User: The target is a phosphate signaling complex PhoU family protein from uncultured Anaerostipes sp.

Target sequence: AVYMAGIVKKSDVVAVMNDHTHVQMMAARTIAMVTKAVDSFVKKDLDAANDVIKADDEVDDLFSKVKKEVISLIHQDPEKGEACVAIVMIAKYFERIGDHASNIAEWVEFSITGEYKGGSL

Starting binder: GMLEMLDDLIEDMEMAIKVFSRLITLLAEAVKEMGGGGKARKARLRKAIKRIKKHRKKAKKLVKRLKKLKKSLESDPEFKRLERKAKKLKQ

Predicted structure:
């Protein structure tokens, strides 16, 4: 995997991170999703579980925006290509975290309702 | 199953923590290397560092919670019953 400090110039990472808020939003949203998924399980809170499942769409939308931003930046400045690839790889981890949080929330719903909705169980 | 999903999530969260730590280091070094100019840019970078540190702290707490949850489920008869029920419903 791309190691940001060892392969990618610091100034390129700074420029990409400074100009791209969607990766930061993904981090915040996925951490919040994991928190709510765990809380929904502990509290048997169906509404919280539903909220987590719906929030996964927002993370997917943010990931799409990160990809579009990276494509635009690469066209604008090909020298930032390695930093852009690193950013997309980071965003992919957050997308995976969101997917897992959503799957946990689906299991929580099953544990409360007894109904299987597919996918994560 | 659910235990495997928890393992995968813990692994991804632990990787995210490593990435956050590396980003904090890179950004802090970049701020130091900018010298005296660029006060507004430095302020934005310092805010980014603070946000990433906050994310990392929350992620570390969540990993601890996830590991505790996994341990409790491994010995929970009600969880095992629900897993068997879920398996039958998939069929």
């Amino acid at each position: 995997a791309v190691y940001m400090a060892g392969i990618v110039k610091k100034s390129d990472v700074v420029a990409v991170m400074n100009d791209h808020t969607h990766v930061q939003m993904m981090a915040a949203r996925t951490i919040a999703m994991v928190t709510k998924a765990v809380d929904s399980f502990v509290k048997k809170d169906l509404d919280a579980a539903n909220d987590v499942i719906k929030a996964d769409d927002e993370v997917d939308d943010l990931f799409s925006k990160v990809k579009k931003e990276v494509i635009s930046l690469i066209h604008q400045d090909p020298e930032k290509g390695e930093a852009c690839v690193a950013i997309v790889m980071i965003a992919k981890y957050f997308e995976r975290i969101g997917d897992h949080a959503s799957n946990i929330a689906e299991w929580v719903e099953f544990s409360i309702t007894g109904e299987y909705k597919g996918g994560s169980l | 199953g659910m235990l495997e999903m928890l393992d995968d999530l813990i692994e991804d969260m632990e990787m995210a923590i490593k990435v956050f730590s590396r980003l904090i280091t890179l950004l802090a070094e970049a701020v130091k290397e900018m010298g005296g100019g660029g006060k507004a840019r430095k302020a934005r970078l310092r805010k980014a560092i603070k946000r990433i540190k906050k994310h990392r702290k929350k992620a570390k707490k969540l990993v601890k919670r996830l590991k505790k949850l996994k341990k409790s489920l491994e010995s929970d008869p009600e969880f095992k019953r629900l897993e068997r029920k879920a398996k039958k419903l998939k069929q």

All structures and binding changes here are computed predictions, not measurements.

Does R22F+H55N+L69W+K85R make a better binder than the starting design?

Reply: Yes, it is predicted to bind better, and it becomes the working design. On binder helix 2, L69 rests on target F41, while the larger W69 also reaches V38 and I104, plausibly covering more hydrophobic surface. On helix 1, F22 settles against target M4 and A5, where arginine only grazes A5. N55 keeps target A28 and I31 but loses A27, and R85 meets target F110 as lysine does. No single change can take the credit.

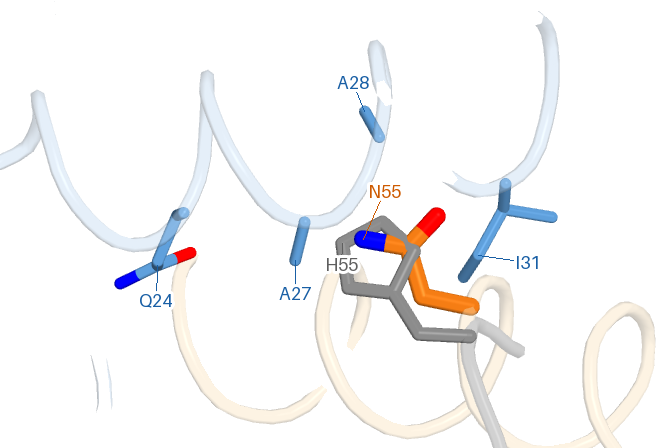
H55N beside target Q24, A27, A28 and I31, with the old side chain gray, the new one orange and target residues blue. The close-ups each come from a single predicted structure, whose polar contacts are dashed; the discussion ignores those that don't recur across predictions.

User: Would N55S+W69L loosen the grip on the target?

Reply: Yes, the predicted grip loosens, so the working design stays. Leucine at 69 retains only target F41, giving up V38 and I104, and the short S55 hardly reaches target A28 and I31. Both changes withdraw packing, a likely reason for the decline.

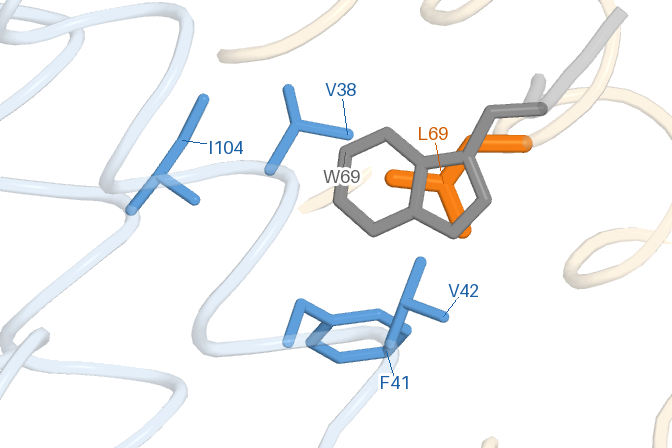
W69L with target V38, F41, V42 and I104.

User: Where does M2W+R65L stand against the working design?

Reply: Far behind in predicted binding. Near the start of helix 1, W2 touches the same target F41 and W107 as methionine. On helix 2, L65 keeps target V38 but cannot form arginine's salt bridge with D39. The lost charge pair may matter, as may the bulky tryptophan, since neighbouring binder M5 shifts its contacts.

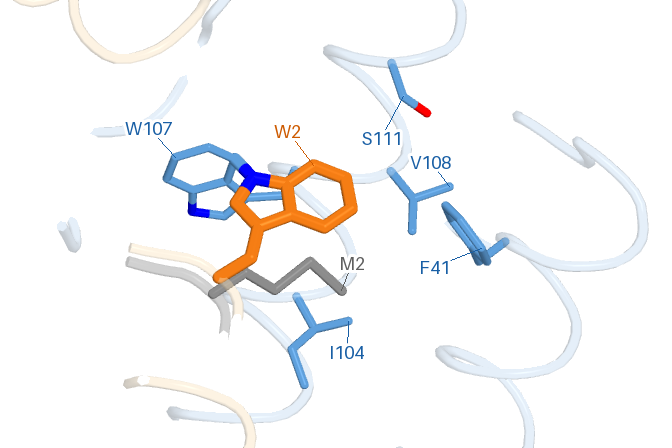
M2W with target F41, I104, W107, V108 and S111.

User: Up, down or flat: binding after M15Y+L45N+R51L+K90I?

Reply: Flat, by prediction, so none is kept. Y15 retains target Y93 and adds packing and a backbone hydrogen bond at A1. N45 trades packing on target V14 and N18 for a hydrogen bond to N18. L51 and I90 lose hydrogen bonds to target Q24 and the L121 backbone, respectively. These gains and losses may cancel, or each may be small.

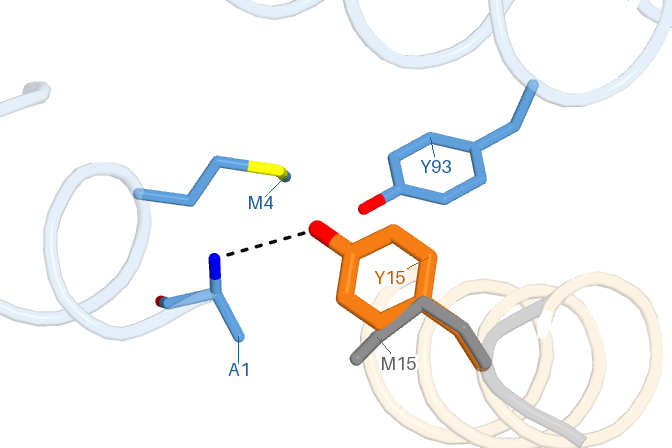
M15Y with target A1, M4 and Y93.

User: Is the F20I+F79G variant a better binder?

Reply: No, it is predicted to be a much poorer one. In the middle of helix 1, F20 spans target A27, I31 and F94, while the smaller isoleucine reaches only F94. F79 has little target contact to lose, but glycine there could destabilize helix 3. Either effect could contribute.

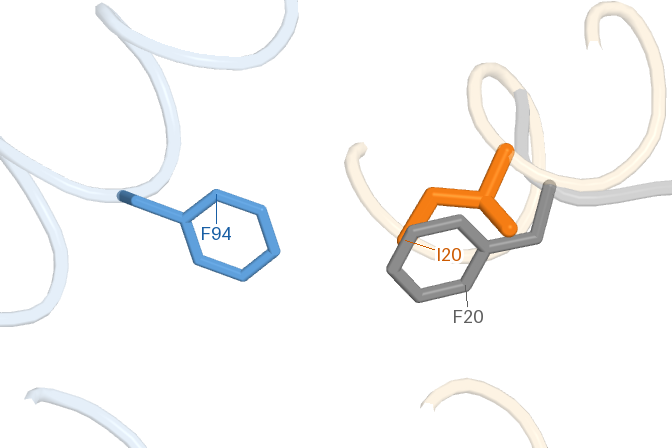
F20I near target F94, with the old binder laid onto the new pose.

User: Would V19G+L26T cost the binder any grip?

Reply: No, the modelled grip tightens, and this becomes the working design. Both helix 1 side chains shrink: G19 nearly loses valine's contact with target I90, and T26 keeps target K10 and V13 but drops V14. Those losses don't explain the gain. Binder F20 now reaches target I90 and binder F22 reaches V13, so less bulk may let the helix seat differently.

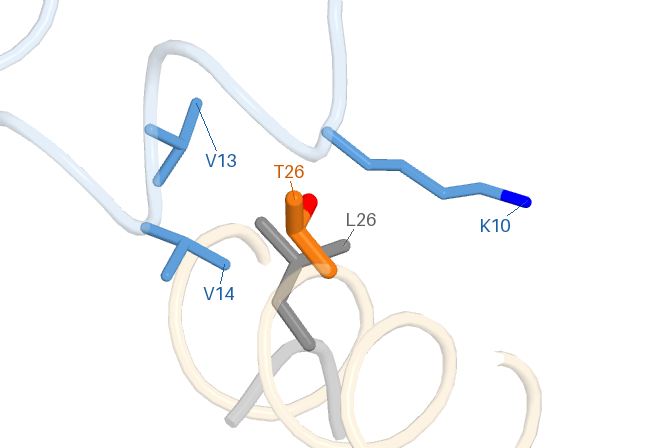
L26T with target K10, V13 and V14.

User: How does E14Q+R51E compare with the new working design?

Reply: They are level in predicted binding, so the working design stands. Binder position 14 has no lasting target contact either way. E51 gives up arginine's hydrogen bond to target Q24, again without evident cost, suggesting that this bond contributes little.

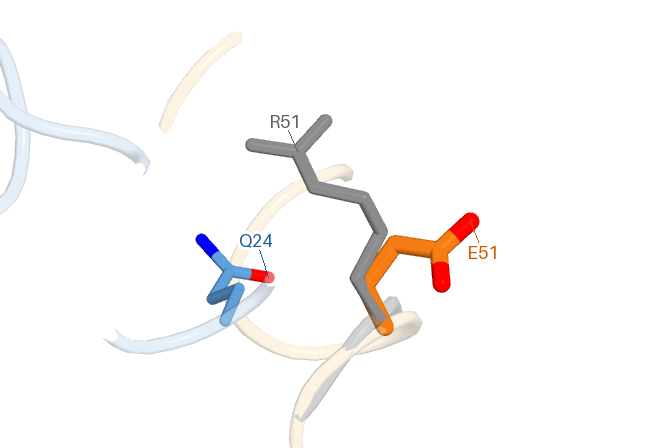
R51E with target Q24.

User: Which way does binding move after D12M+M15D+L45K+R51N?

Reply: Down, in the prediction. Binder D12 forms a salt bridge with target R96 and a hydrogen bond to H100; methionine replaces these with packing on R96, I97 and H100. D15 keeps target Y93 and adds a backbone hydrogen bond to Y3, but puts a charge beside an aromatic ring, which may be unfavorable. K45 retains target V14 and bonds to N18, while N51 loses the Q24 bond. The cause remains unresolved.

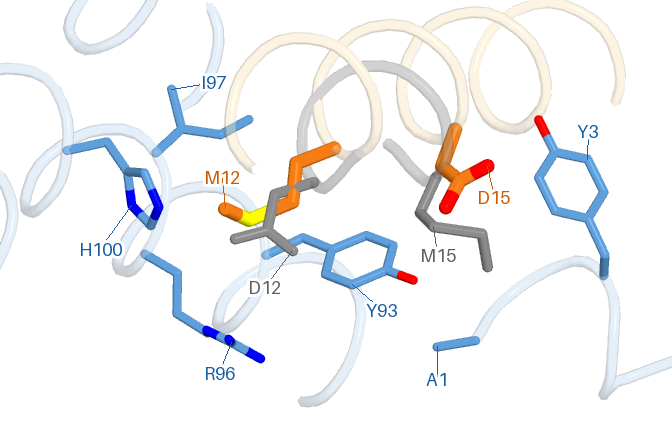
D12M and M15D with target A1, Y3, Y93, R96, I97 and H100.

User: Does F22Y+W69Y improve on the working design?

Reply: No, it is expected to bind more weakly. Y22 only brushes target V8 and V13, where phenylalanine packs, perhaps because its hydroxyl suits these valines poorly. Y69 keeps target V38 and F41 but exchanges I104 for V42. Both variants that replace W69 lose its I104 contact and decline, though each carries a second change.

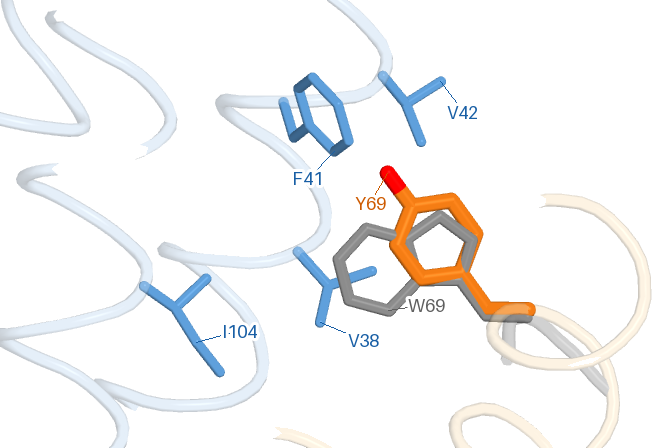
W69Y with target V38, F41, V42 and I104.

User: Would the grip slacken with L27H+I52F?

Reply: No, the computed grip stays the same, and neither change is adopted. On helix 1, the more polar H27 holds target V14 and M17 but loses V13. On helix 2, F52 keeps target Q24 and extends to M17, possibly compensating.

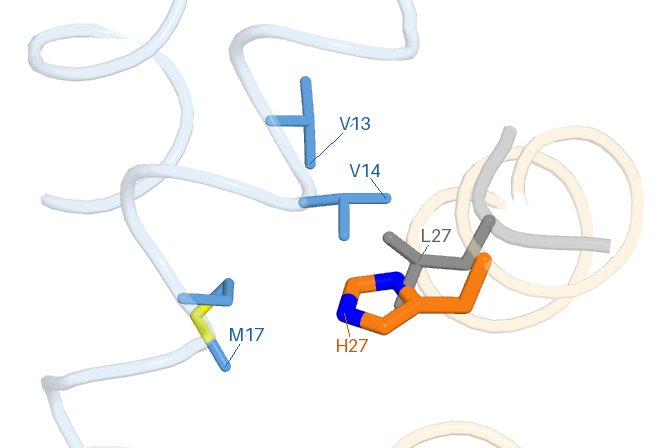
L27H with target V13, V14 and M17.

User: Where does M2F+A30V land?

Reply: Level with the working design in predicted binding, so it is set aside. F2 adds target I104 to methionine's F41 and W107, and V30 packs against target K10 and V14, which alanine scarcely reaches. An aromatic ring can evidently fit at position 2, but the extra contacts bring no clear benefit.

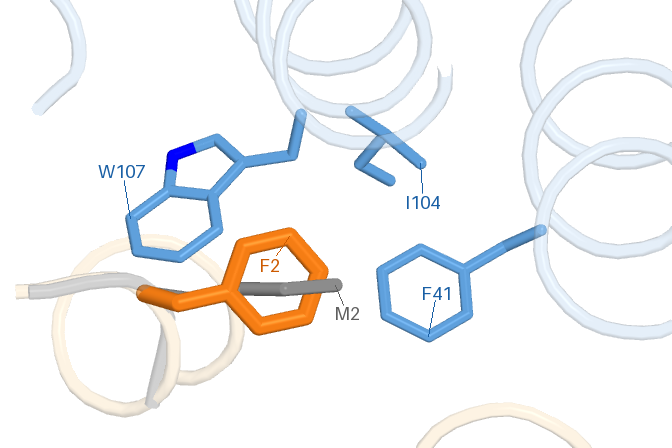
M2F with target F41, I104 and W107.

User: And M13L+F79L: up, down or flat?

Reply: Predicted binding is flat, and the working design remains. L13 covers target I97 as methionine does, a conservative hydrophobic swap. L79 loses only a marginal contact with target F41, so the interface seems not to need a ring there.

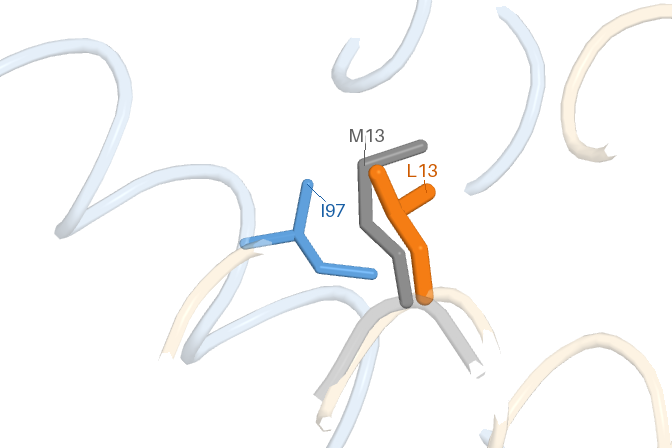
M13L with target I97.

User: Is D12Y+K18F the better binder?

Reply: No, the two are predicted to be on par, so nothing is carried forward. Y12 loses the salt bridge to target R96 and the hydrogen bond to H100, but lies against Y93, R96, I97 and H100. F18 gains target V2, where lysine has no steady contact. New packing may offset the lost polar bonds, so aspartate at 12 appears replaceable.

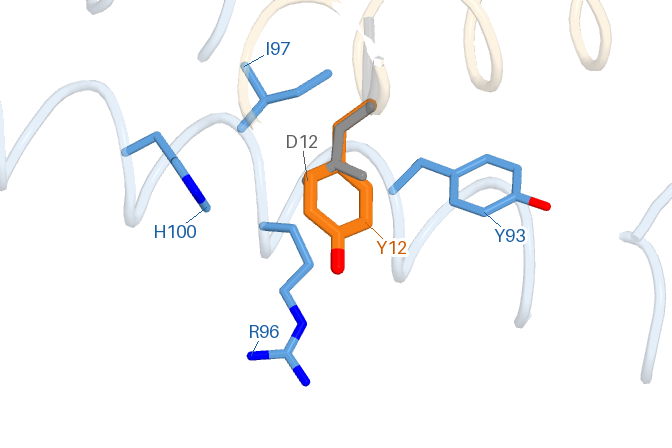
D12Y with target Y93, R96, I97 and H100.

User: Would K58R+L66F weaken the hold?

Reply: Yes, the predicted hold weakens. On helix 2, R58 meets target I31 just as lysine does, and F66 adds target V38 to leucine's V34. These contacts don't explain the decline. The ring may crowd its surroundings, since binder L6 loses target I104 and binder F20 loses I90.

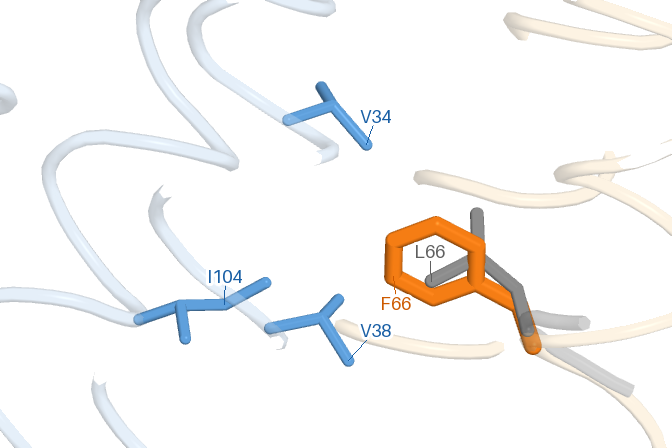
L66F with target V34, V38 and I104.

User: Where does M2R+L23W+I52G+L73A stand?

Reply: Far behind the working design in modelled binding. R2 brings charge to an aromatic patch, keeping target W107 but exchanging F41 for L121. A73 also loses F41, and G52 largely lets go of target Q24 and may weaken helix 2. W23 adds target V23 to leucine's M17, I87 and I90, though its bulk could be awkward. Uncovering F41 is one plausible cause among several.

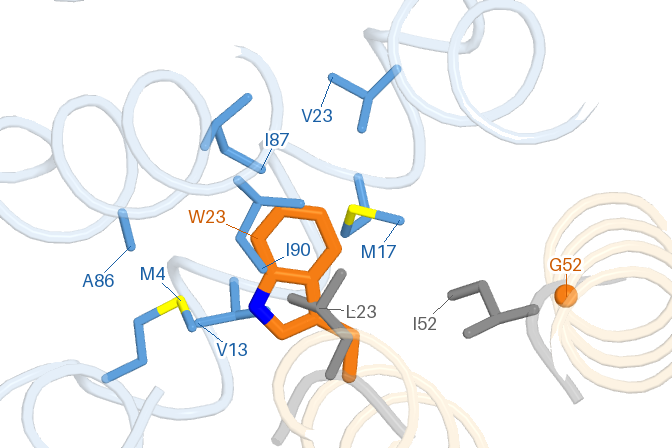
L23W and I52G with target M4, V13, M17, V23, A86, I87 and I90.

User: What is the direction for L6Y+L82Q+E83W+L89H?

Reply: Sharply down, by prediction. On helix 3, L82 nestles among target F41, W107, F110 and S111, whereas polar glutamine only skims F41 and S111. W83 gains packing on target W107, while Y6 and H89 keep their respective target partners, I104 and F110. Losing leucine from that aromatic cluster is the likeliest explanation, though it is not isolated.

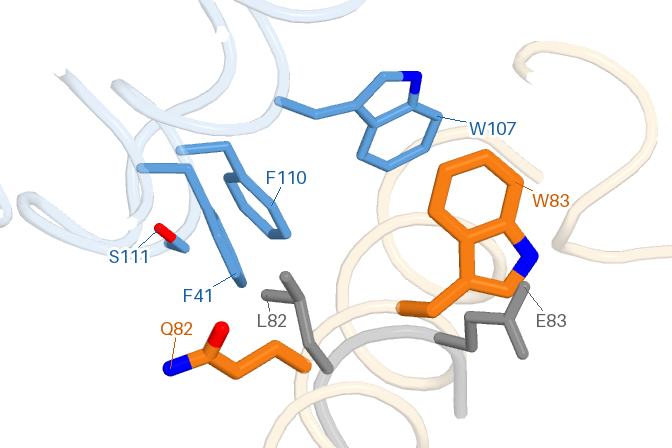
L82Q and E83W with target F41, W107, F110 and S111.

User: Which design is best overall, and what does this target want?

Reply: The best carries V19G+R22F+L26T+H55N+L69W+K85R. It is predicted to bind far better than the start, with a confidently modelled interface.

Final sequence: GMLEMLDDLIEDMEMAIKGFSFLITTLAEAVKEMGGGGKARKARLRKAIKRIKKNRKKAKKLVKRLKKWKKSLESDPEFKRLERRAKKLKQ

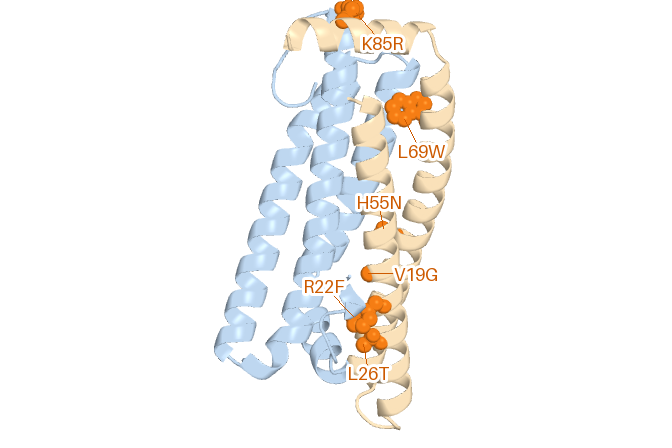
The final complex, with the target pale blue, the binder pale orange and side chains that differ from the start as orange spheres.

The predictions favor hydrophobic coverage of the target's helices, though the evidence comes from combined changes. Binder W69 bridges target V38, F41 and I104, while binder L82, L73 and methionine or phenylalanine at 2 cover the aromatic patch around F41 and W107. On helix 1, they favor F20 against target I90 and F94, F22 against V8 and V13, and small residues at 19 and 26.

Among polar contacts, binder R65 paired with target D39 looks worth keeping, while binder D12 can give way to tyrosine and the bond from binder R51 seems optional. The predictions discourage shrinking binder positions 20, 69 or 73, placing polar side chains at 2 or 82, and adding bulk at 66 simply to gain contact.